# Side-chain substitutions in a minibinder against a Paenibacillus redoxin

The target was a redoxin family protein from Paenibacillus, possibly a single domain of it.

Target sequence: MYVKFWASWCPICLAGLEEINNLSKEEKDFIVLTIVAPGYKNEKDTEAFKKWFSGVEEAPDLIVMLDEGGKIAEQFQVRGYPTSSYIDSNGMIVKTVPGHVDNKQIRESFATIK

Starting minibinder, 92 residues: DEEEDEEDEEESKKIKELYKKLKQLAEMLEKAVEKNKNKKSKKKTKSGAIALIKMLLKNKPLKVISEKKSIKFLKKIKDFIKRILKKVKKES

This is the structural model for those sequences.
């Protein structure tokens, strides 16, 4: 499972939304999801984020989960955005990478993750 | 009534059933991990999957555009939980 932590105010995150949306549509042997944290590190509150995201058209297939207050982000030790986290078939976090990663890097990481 | 409308209702029912099954599997996994955590202190690891699954059940994903894509995603989550649960039970 690949998890991308991002924020609506993060320009690098927004520039990468279409790329990660494309990965979400492709056939693969891992799950792709993304997480935003309303009310955490200057992110909009839940209702404001939902309204803002409804106008985002670059990522129509992207799974976006709400981590209100940033509890999951803290558990995954996210320090900045974007951050990628990789979960293996045992449910364990095996790698967390700060900064942008492209789809090729994501697929290469899962070639060695079981 | 058109068959297209009937098919759309059937997909919505499948999504509801998948969330119900996911809830059952998440509860089983949480109990199994708690039991094994007490027995296997040397294998203390962050169980990120449980936290994400609980968040998914509490705050369903935003912008699920297609019921087919929702079903496909939820089935992948179901299989992921089942695989983890099988491994956790094998350790007990």
């Amino acid at each position: 499972m690949y998890v991308k932590f991002w924020a609506s105010w993060c320009p690098i995150c927004l520039a990468g939304l279409e790329e990660i949306n494309n990965l979400s549509k492709e056939e693969k042997d891992f799950i792709v999801l993304t997480i935003v944290a309303p009310g955490y590190k200057n992110e909009k509150d839940t209702e404001a984020f939902k309204k803002w995201f409804s106008g985002v058209e670059e990522a129509p297939d992207l799974i976006v989960m709400l981590d209100e207050g940033g509890k999951i982000a803290e558990q995954f030790q996210v320090r900045g955005y974007p951050t990628s986290s990789y979960i293996d078939s045992n449910g364990m976090i095996v790698k967390t990478v700060p900064g942008h990663v492209d789809n090729k890097q994501i697929r290469e990481s899962f070639a060695t993750i079981k | 009534d058109e068959e297209e409308d009937e098919e759309d209702e059937e997909e919505s029912k499948k999504i509801k059933e998948l969330y119900k099954k996911l809830k059952q599997l998440a509860e089983m996994l949480e109990k199994a991990v708690e039991k094994n955590k007490n027995k296997k202190s040397k294998k203390k690891t962050k169980s990120g999957a449980i936290a994400l699954i609980k968040m998914l059940l509490k705050n369903k994903p935003l912008k699920v555009i297609s019921e087919k894509k929702s079903i496909k995603f939820l089935k992948k989550i179901k299989d992921f939980i089942k695989r983890i649960l099988k491994k956790v039970k094998k350790e007990s």

The binder met the target through its second and third helices and the loop between them. Helix 2 lay against target I35, M65, I72, F76, G91 and M92. The loop paired backbone to backbone with target V64, beside F49 and F53, while helix 3 covered target M1, I31, I63 and N90.

All structures and outcomes here were computed, and none was tested by experiment. Each mutant was built from and compared with the best design so far, called the reference.

## L52K + F73L

Binder L52 rested against target F76, and binder F73 against target I31 and I63. According to the prediction, L52K + F73L made the binder far worse at holding the target. The mutant could not be placed reliably, so its contacts were unknown. Burying a charged lysine beside an aromatic ring may have been costly, but either substitution could have contributed.

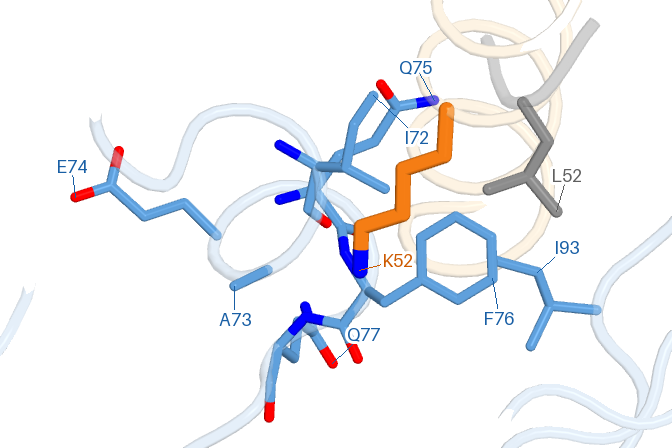
L52K overlaid on the earlier design's pose near target I72, F76 and I93, with the old side chain gray, the new one orange and target residues blue. Dashes in these pictures mark polar contacts in a single prediction; the discussion ignores those that don't recur across predictions.

## F73L + I84F

F73L was next paired with a change at binder I84, which lay against target N90 and G91. Relative to the reference, the pair weakened the predicted association. F84 kept the same neighbors, whereas L73 retained target I63 but lost I31. Leucine was probably too small to span both isoleucines, although a cost from F84 could not be excluded.

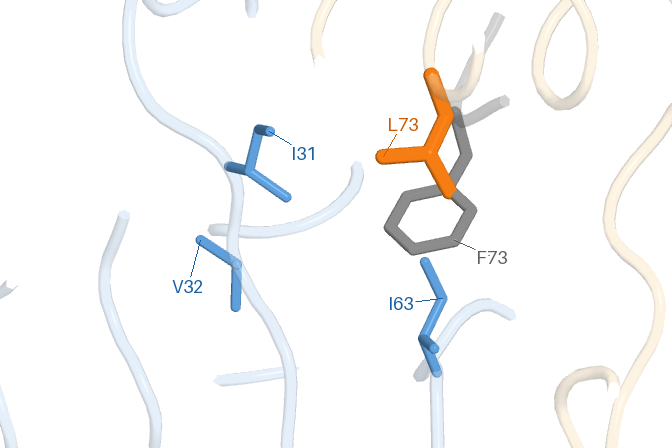
F73L beside target I31 and I63.

## K46I + I77M

Binder K46 grazed target G91 and M92, and binder I77 touched target I31. The modeled complex suggested that K46I + I77M left binding essentially unchanged. I46 made no lasting contact, while the longer M77 reached target M1 as well as I31. That extra reach apparently added little.

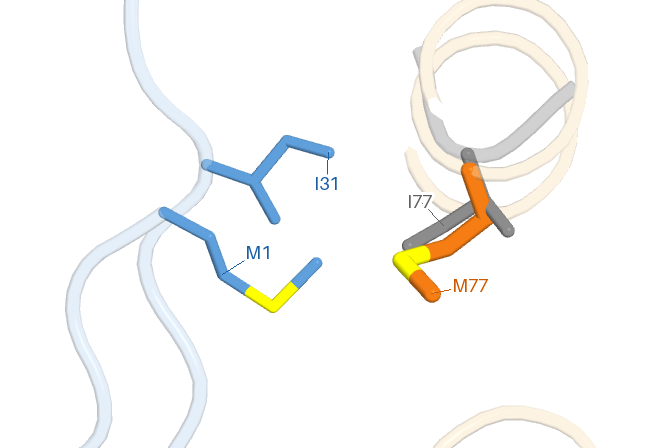
I77M beside target M1 and I31.

## L52F + K76R + R83M

Binder L52 touched target F76, binder K76 lay on target I31 near the like-charged K28, and binder R83 had no persistent partner. After these substitutions, the binder was predicted to hold on about as tightly as the reference. F52 exchanged target F76 for M1 and L33, R76 hydrogen-bonded to the target backbone at K28 and F30, and M83 met target S89. Binder A49 lost its packing against target G91, so gains and losses may have canceled.

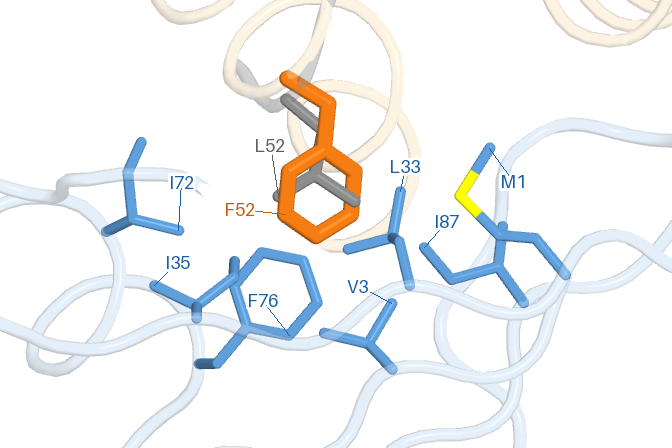
L52F among target M1, L33 and F76.

## I77L + R83T

Binder I77, against target I31, and the unengaged R83 were changed together. According to the prediction, the binder became no better or worse at holding the target. L77 kept the I31 contact and T83 only brushed target S89. Position 77 seemed to accept different aliphatic shapes.

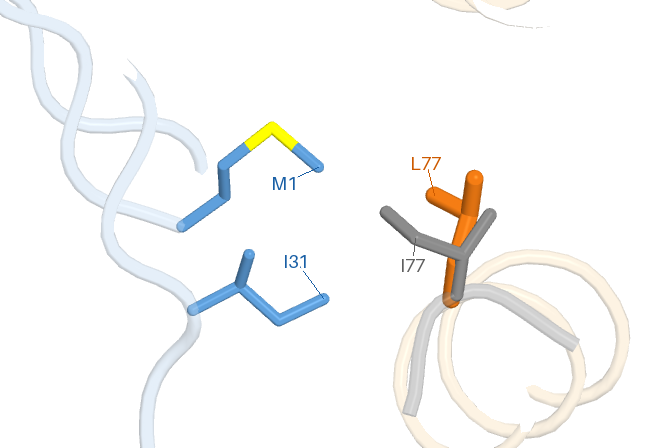
I77L beside target M1 and I31.

## N59S + K72R

Binder N59 hydrogen-bonded to the backbone of target L66, while binder K72 had no regular partner. Relative to the reference, N59S + K72R did not appreciably alter the predicted association. Serine preserved the hydrogen bond and arginine remained unengaged, which probably explained the tie. The starting design was still the reference.

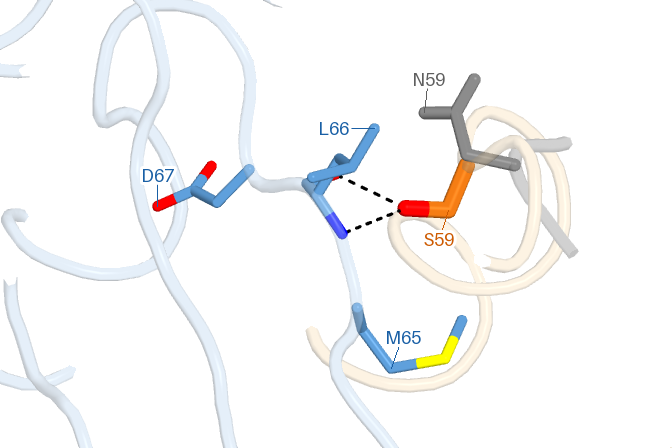
N59S beside target M65, L66 and D67.

## K46I + A49I + L62V + K87Y

Binder K46 skimmed target G91 and M92, and A49 packed and hydrogen-bonded at target G91. Binder L62 sat among target F49, K50, V64 and L66, and K87 hydrogen-bonded to target S89 and N90. The modeled complex suggested that the four substitutions tightened binding, and all were carried into the new reference.

I49 reached target I87, and V62 added target F53 while keeping the backbone bond to V64. I46 remained marginal, and Y87 lay against target N90 without the former hydrogen bonds. Added nonpolar packing plausibly outweighed the lost bonds, including that of A49, but no substitution could be credited alone.

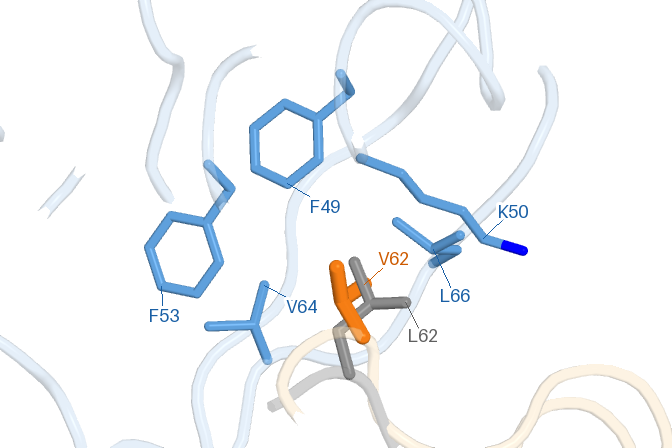
L62V among target F49, K50, F53, V64 and L66.

## G48L + L56V

Binder G48 made only glancing contact with target Q75 and F76, and binder L56 touched target M65. After G48L + L56V, the binder was predicted to hold on more tightly, and this mutant became the reference. L48 settled against target Q75 and F76, and V56 added target L33, though a few contacts elsewhere lapsed. Leucine probably filled space that glycine left empty, and it also favors a helix more than glycine does; valine may have shared in the gain.

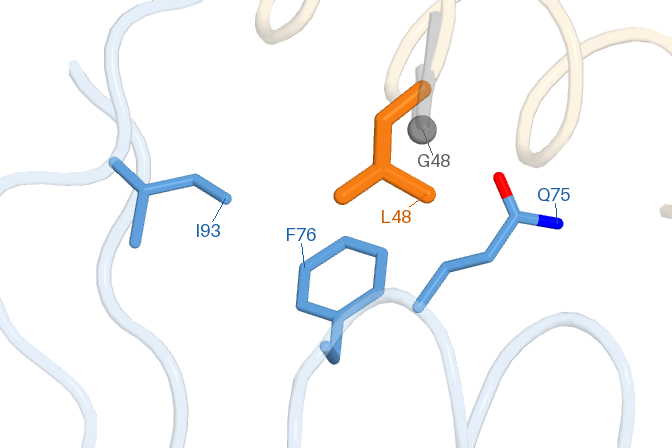
G48L beside target Q75, F76 and I93.

## F73V + F80V

Binder F73 bridged target I31 and I63, and binder F80 covered target M1, I31 and I87. According to the prediction, F73V + F80V made the binder far worse at holding the target. V73 kept only I31, V80 retained just faint contacts, and binder K69 lost its salt bridge to target D61. Removing both rings probably left the hydrophobic surface beneath helix 3 poorly filled.

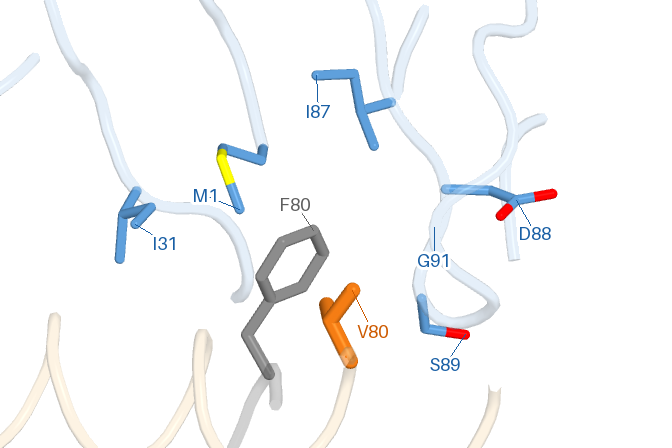
F80V near target M1, I31 and I87.

## I49F + M55L + K69R + F73A

Binder I49 touched target I87 and G91, and M55 touched target I35, M65 and I72. Binder K69 paired with target D61, and F73 spanned target I31 and I63. Relative to the reference, these substitutions greatly weakened the predicted association. F49 shifted to target M1, L55 to target L66 and D67, R69 lost the salt bridge, and A73 kept only I63. With so much disturbed, the loss could not be apportioned.

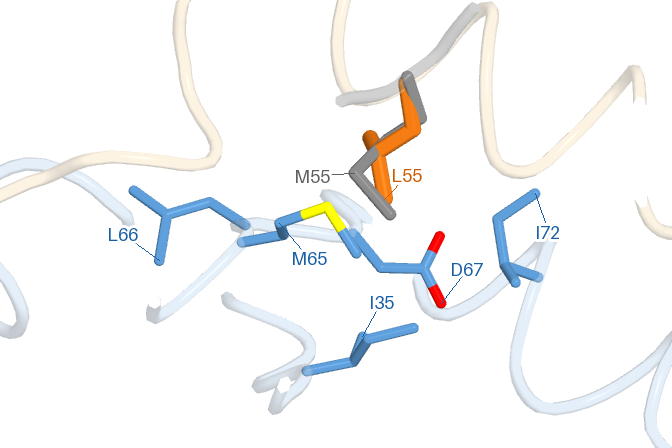
M55L among target I35, M65, L66, D67 and I72.

## K42D + T45S + K60R

Binder K42 brushed target M92, T45 lay against target M92 and I93, and K60 grazed target M65. The modeled complex suggested that these substitutions tightened binding, and all three entered the reference.

S45 hydrogen-bonded to the backbone of target G91 and I93, D42 rested on target M92, and R60 stayed peripheral. Binder L48 gained target I93 and binder I49 gained target F76, although binder N59 lost its hydrogen bond. The small serine may have let helix 2 seat more closely, but its effect was not isolated.

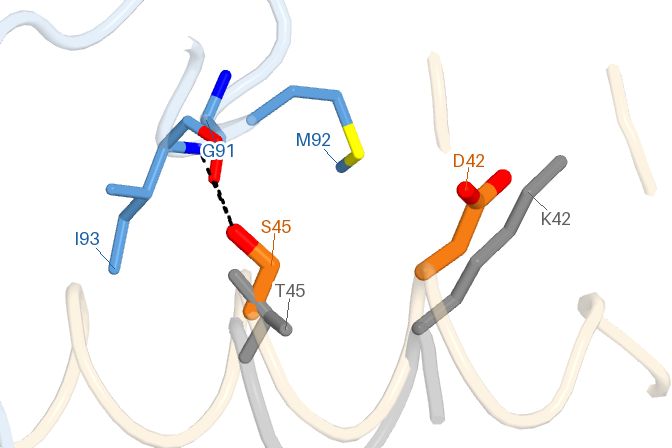
T45S + K42D beside target G91, M92 and I93.

## I46F + L48M + F73M + K76P

Binder I46 touched target G91 and M92, and L48 touched target Q75, F76 and I93. Binder F73 and K76 both lay on target I31, with F73 also on I63. After these substitutions, the binder was predicted to hold on far more loosely. F46 lost target G91, M48 lost Q75, and both M73 and P76 lost I31. Proline, lacking a backbone NH, may also have distorted helix 3.

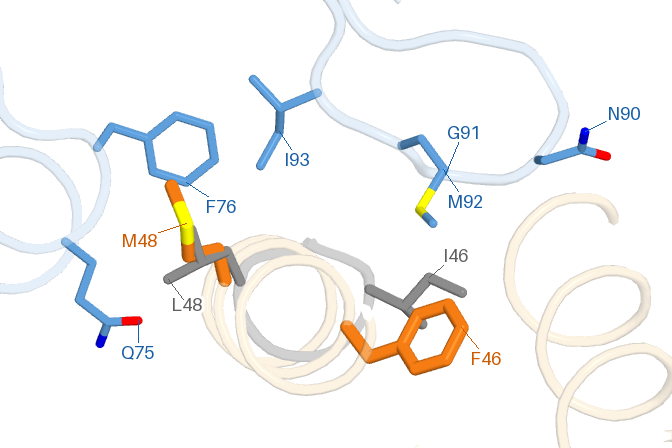
L48M + I46F near target Q75, F76, G91, M92 and I93.

## V56F + V62W + K63T

Binder V56 touched target L33 and M65, and V62 paired with the backbone of target V64. Binder K63 hydrogen-bonded to the target backbone at F53 and V56. According to the prediction, the mutant was worse at holding the target. F56 lost target L33, W62 lost the backbone pairing, and T63 bonded to target L62 and V64 instead. The bulky rings may have pushed the loop out of position.

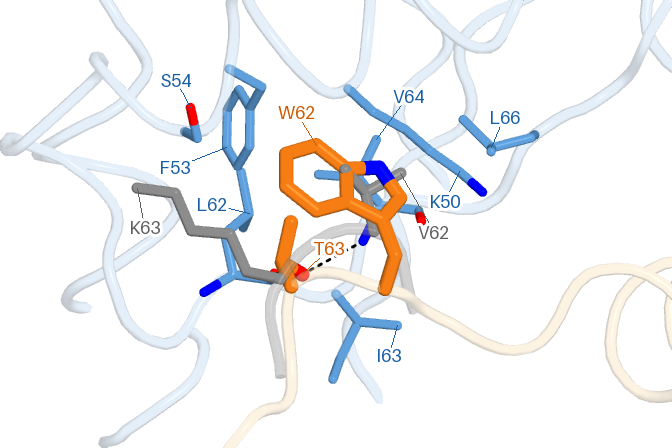
V62W + K63T near target K50, F53, L62, V64 and L66.

## V62P + K63R + F73R + I77E

Binder V62 and K63 tied the loop to the target backbone, while binder F73 covered target I31 and I63 and binder I77 skimmed target M1 and I31. Relative to the reference, these substitutions greatly weakened the predicted association. No dependable binding arrangement emerged. Proline cannot donate a backbone hydrogen bond, and charges at 73 and 77 would face nonpolar surface; either could have contributed.

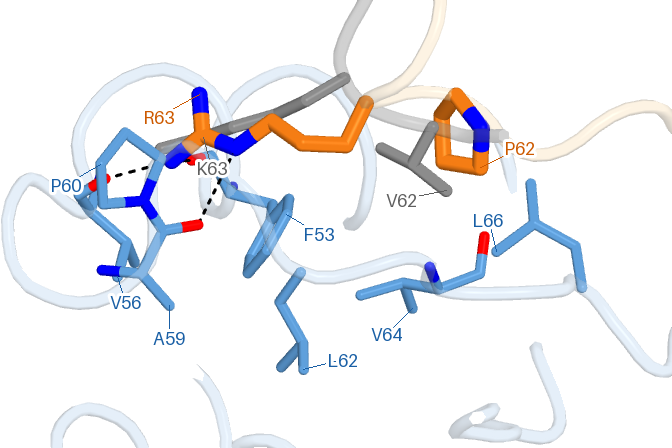
K63R + V62P near target F53, V56 and V64.

## M55L + K63G

Binder M55 reached target I35, M65 and I72, and binder K63 lay on target F53 while bonding to the nearby backbone. The modeled complex suggested that M55L + K63G loosened binding. G63 no longer engaged the target, and L55 exchanged target I35 and I72 for L66 and D67. Binder I49 and L52 both lost target F76, hinting that helix 2 had shifted.

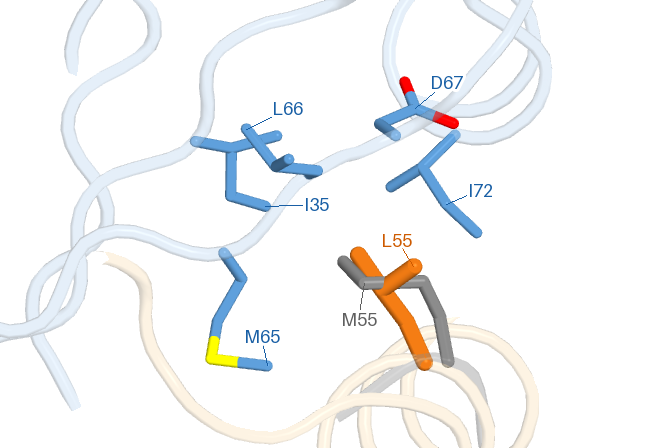
M55L near target I35, M65, L66, D67 and I72.

## L22I + M55L + I65V

Binder L22, in helix 1, lay away from the interface, M55 touched target I35, M65 and I72, and binder I65 touched target I63. After these substitutions, the binder was predicted to hold on more loosely. I22 remained unengaged, and V65 moved to target D61. L55 kept target I35 but again lost I72, suggesting that branched leucine could not match methionine's reach.

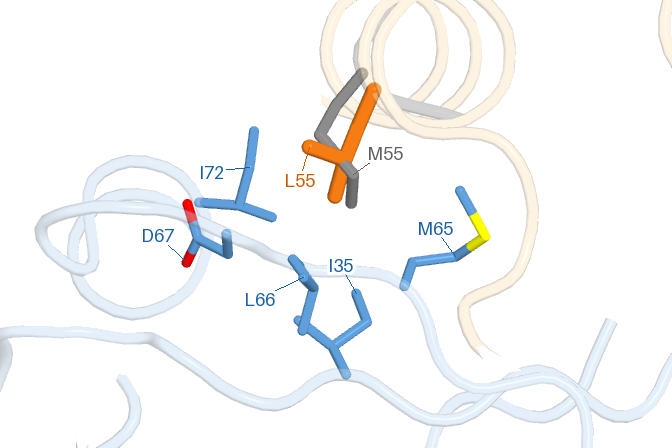
M55L beside target I35, M65, L66, D67 and I72.

## M55L + I77M

The change at binder M55, with its contacts to target I35, M65 and I72, was paired with one at binder I77, which skimmed target M1 and I31. According to the prediction, the pair made the binder worse at holding the target. M77 engaged both neighbors more fully, but L55 lost target I35 and I72. Since I77M had appeared in a neutral mutant on an earlier reference, M55L was the likelier cause.

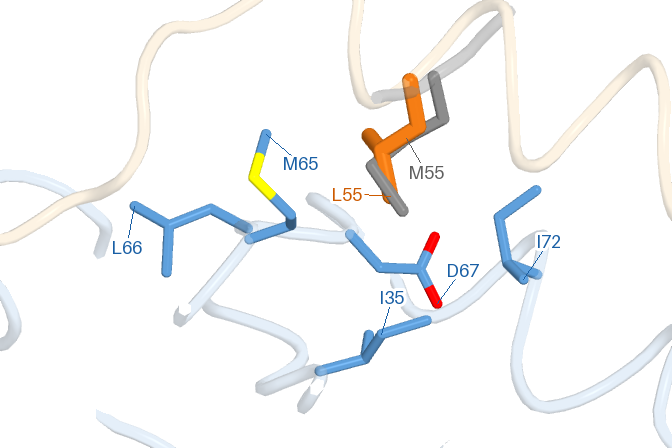
M55L with target I35, M65, L66, D67 and I72.

## M55L + I65V + I77M

The same two substitutions were combined with I65V, at a binder residue touching target I63. Relative to the reference, the three weakened the predicted association. V65 kept target I63 and added D61, and M77 again met target M1 and I31. As in every mutant carrying it, L55 lost target I72 and turned toward L66 and D67, making it the probable liability, though it was never tested alone.

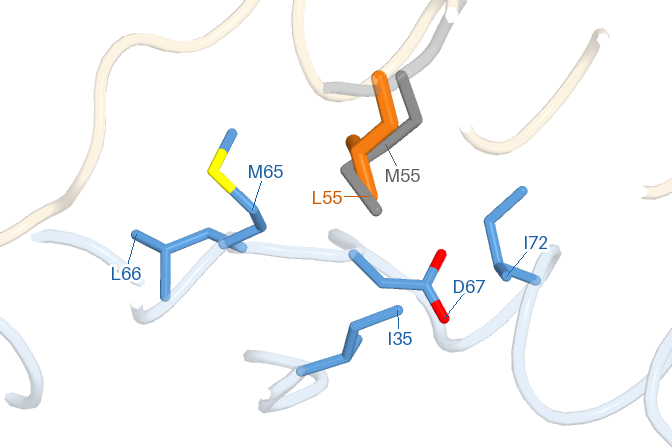
M55L and neighboring target I35, M65, L66, D67 and I72.

## The final design

The best design carried K42D + T45S + K46I + G48L + A49I + L56V + K60R + L62V + K87Y. It was predicted to bind far better than the starting design, with a confidently modeled interface.

Final sequence: DEEEDEEDEEESKKIKELYKKLKQLAEMLEKAVEKNKNKKSDKKSISLIIALIKMVLKNRPVKVISEKKSIKFLKKIKDFIKRILKYVKKES

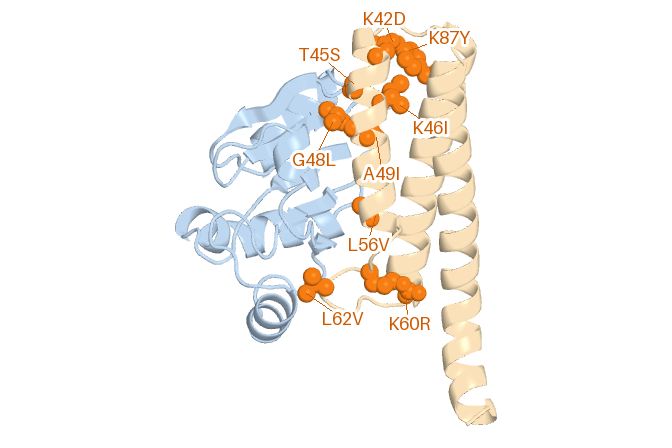
The final complex, with the target pale blue, the binder pale orange and side chains that differ from the start as orange spheres.

## What this target wants from a binder

The predictions favored a continuous nonpolar face on binder helix 2: leucine at 48 and isoleucine at 49 around target F76 and I93, a hydrophobic residue at 52, methionine at 55 reaching target I72, and valine at 56 against target L33 and M65. Serine at binder position 45 supplied hydrogen bonds to the target backbone at G91 and I93.

In the binder loop, they favored a compact valine at 62, paired with the backbone of target V64, and lysine at 63, bonded to the target backbone at F53 and V56. On helix 3, they favored phenylalanines at 73 and 80 over target I31 and its hydrophobic neighbors, with K69 opposite target D61. Binder positions 59, 72 and 83 appeared tolerant, as did 77 toward nonpolar replacements.

Every mutant that replaced binder F73 or M55 was predicted to bind less well. The predictions also argued against charges on the nonpolar face, proline at 62 or within helix 3, and large rings at 56 and 62. Because substitutions always came in groups, these preferences remained inferences from combined outcomes and contacts.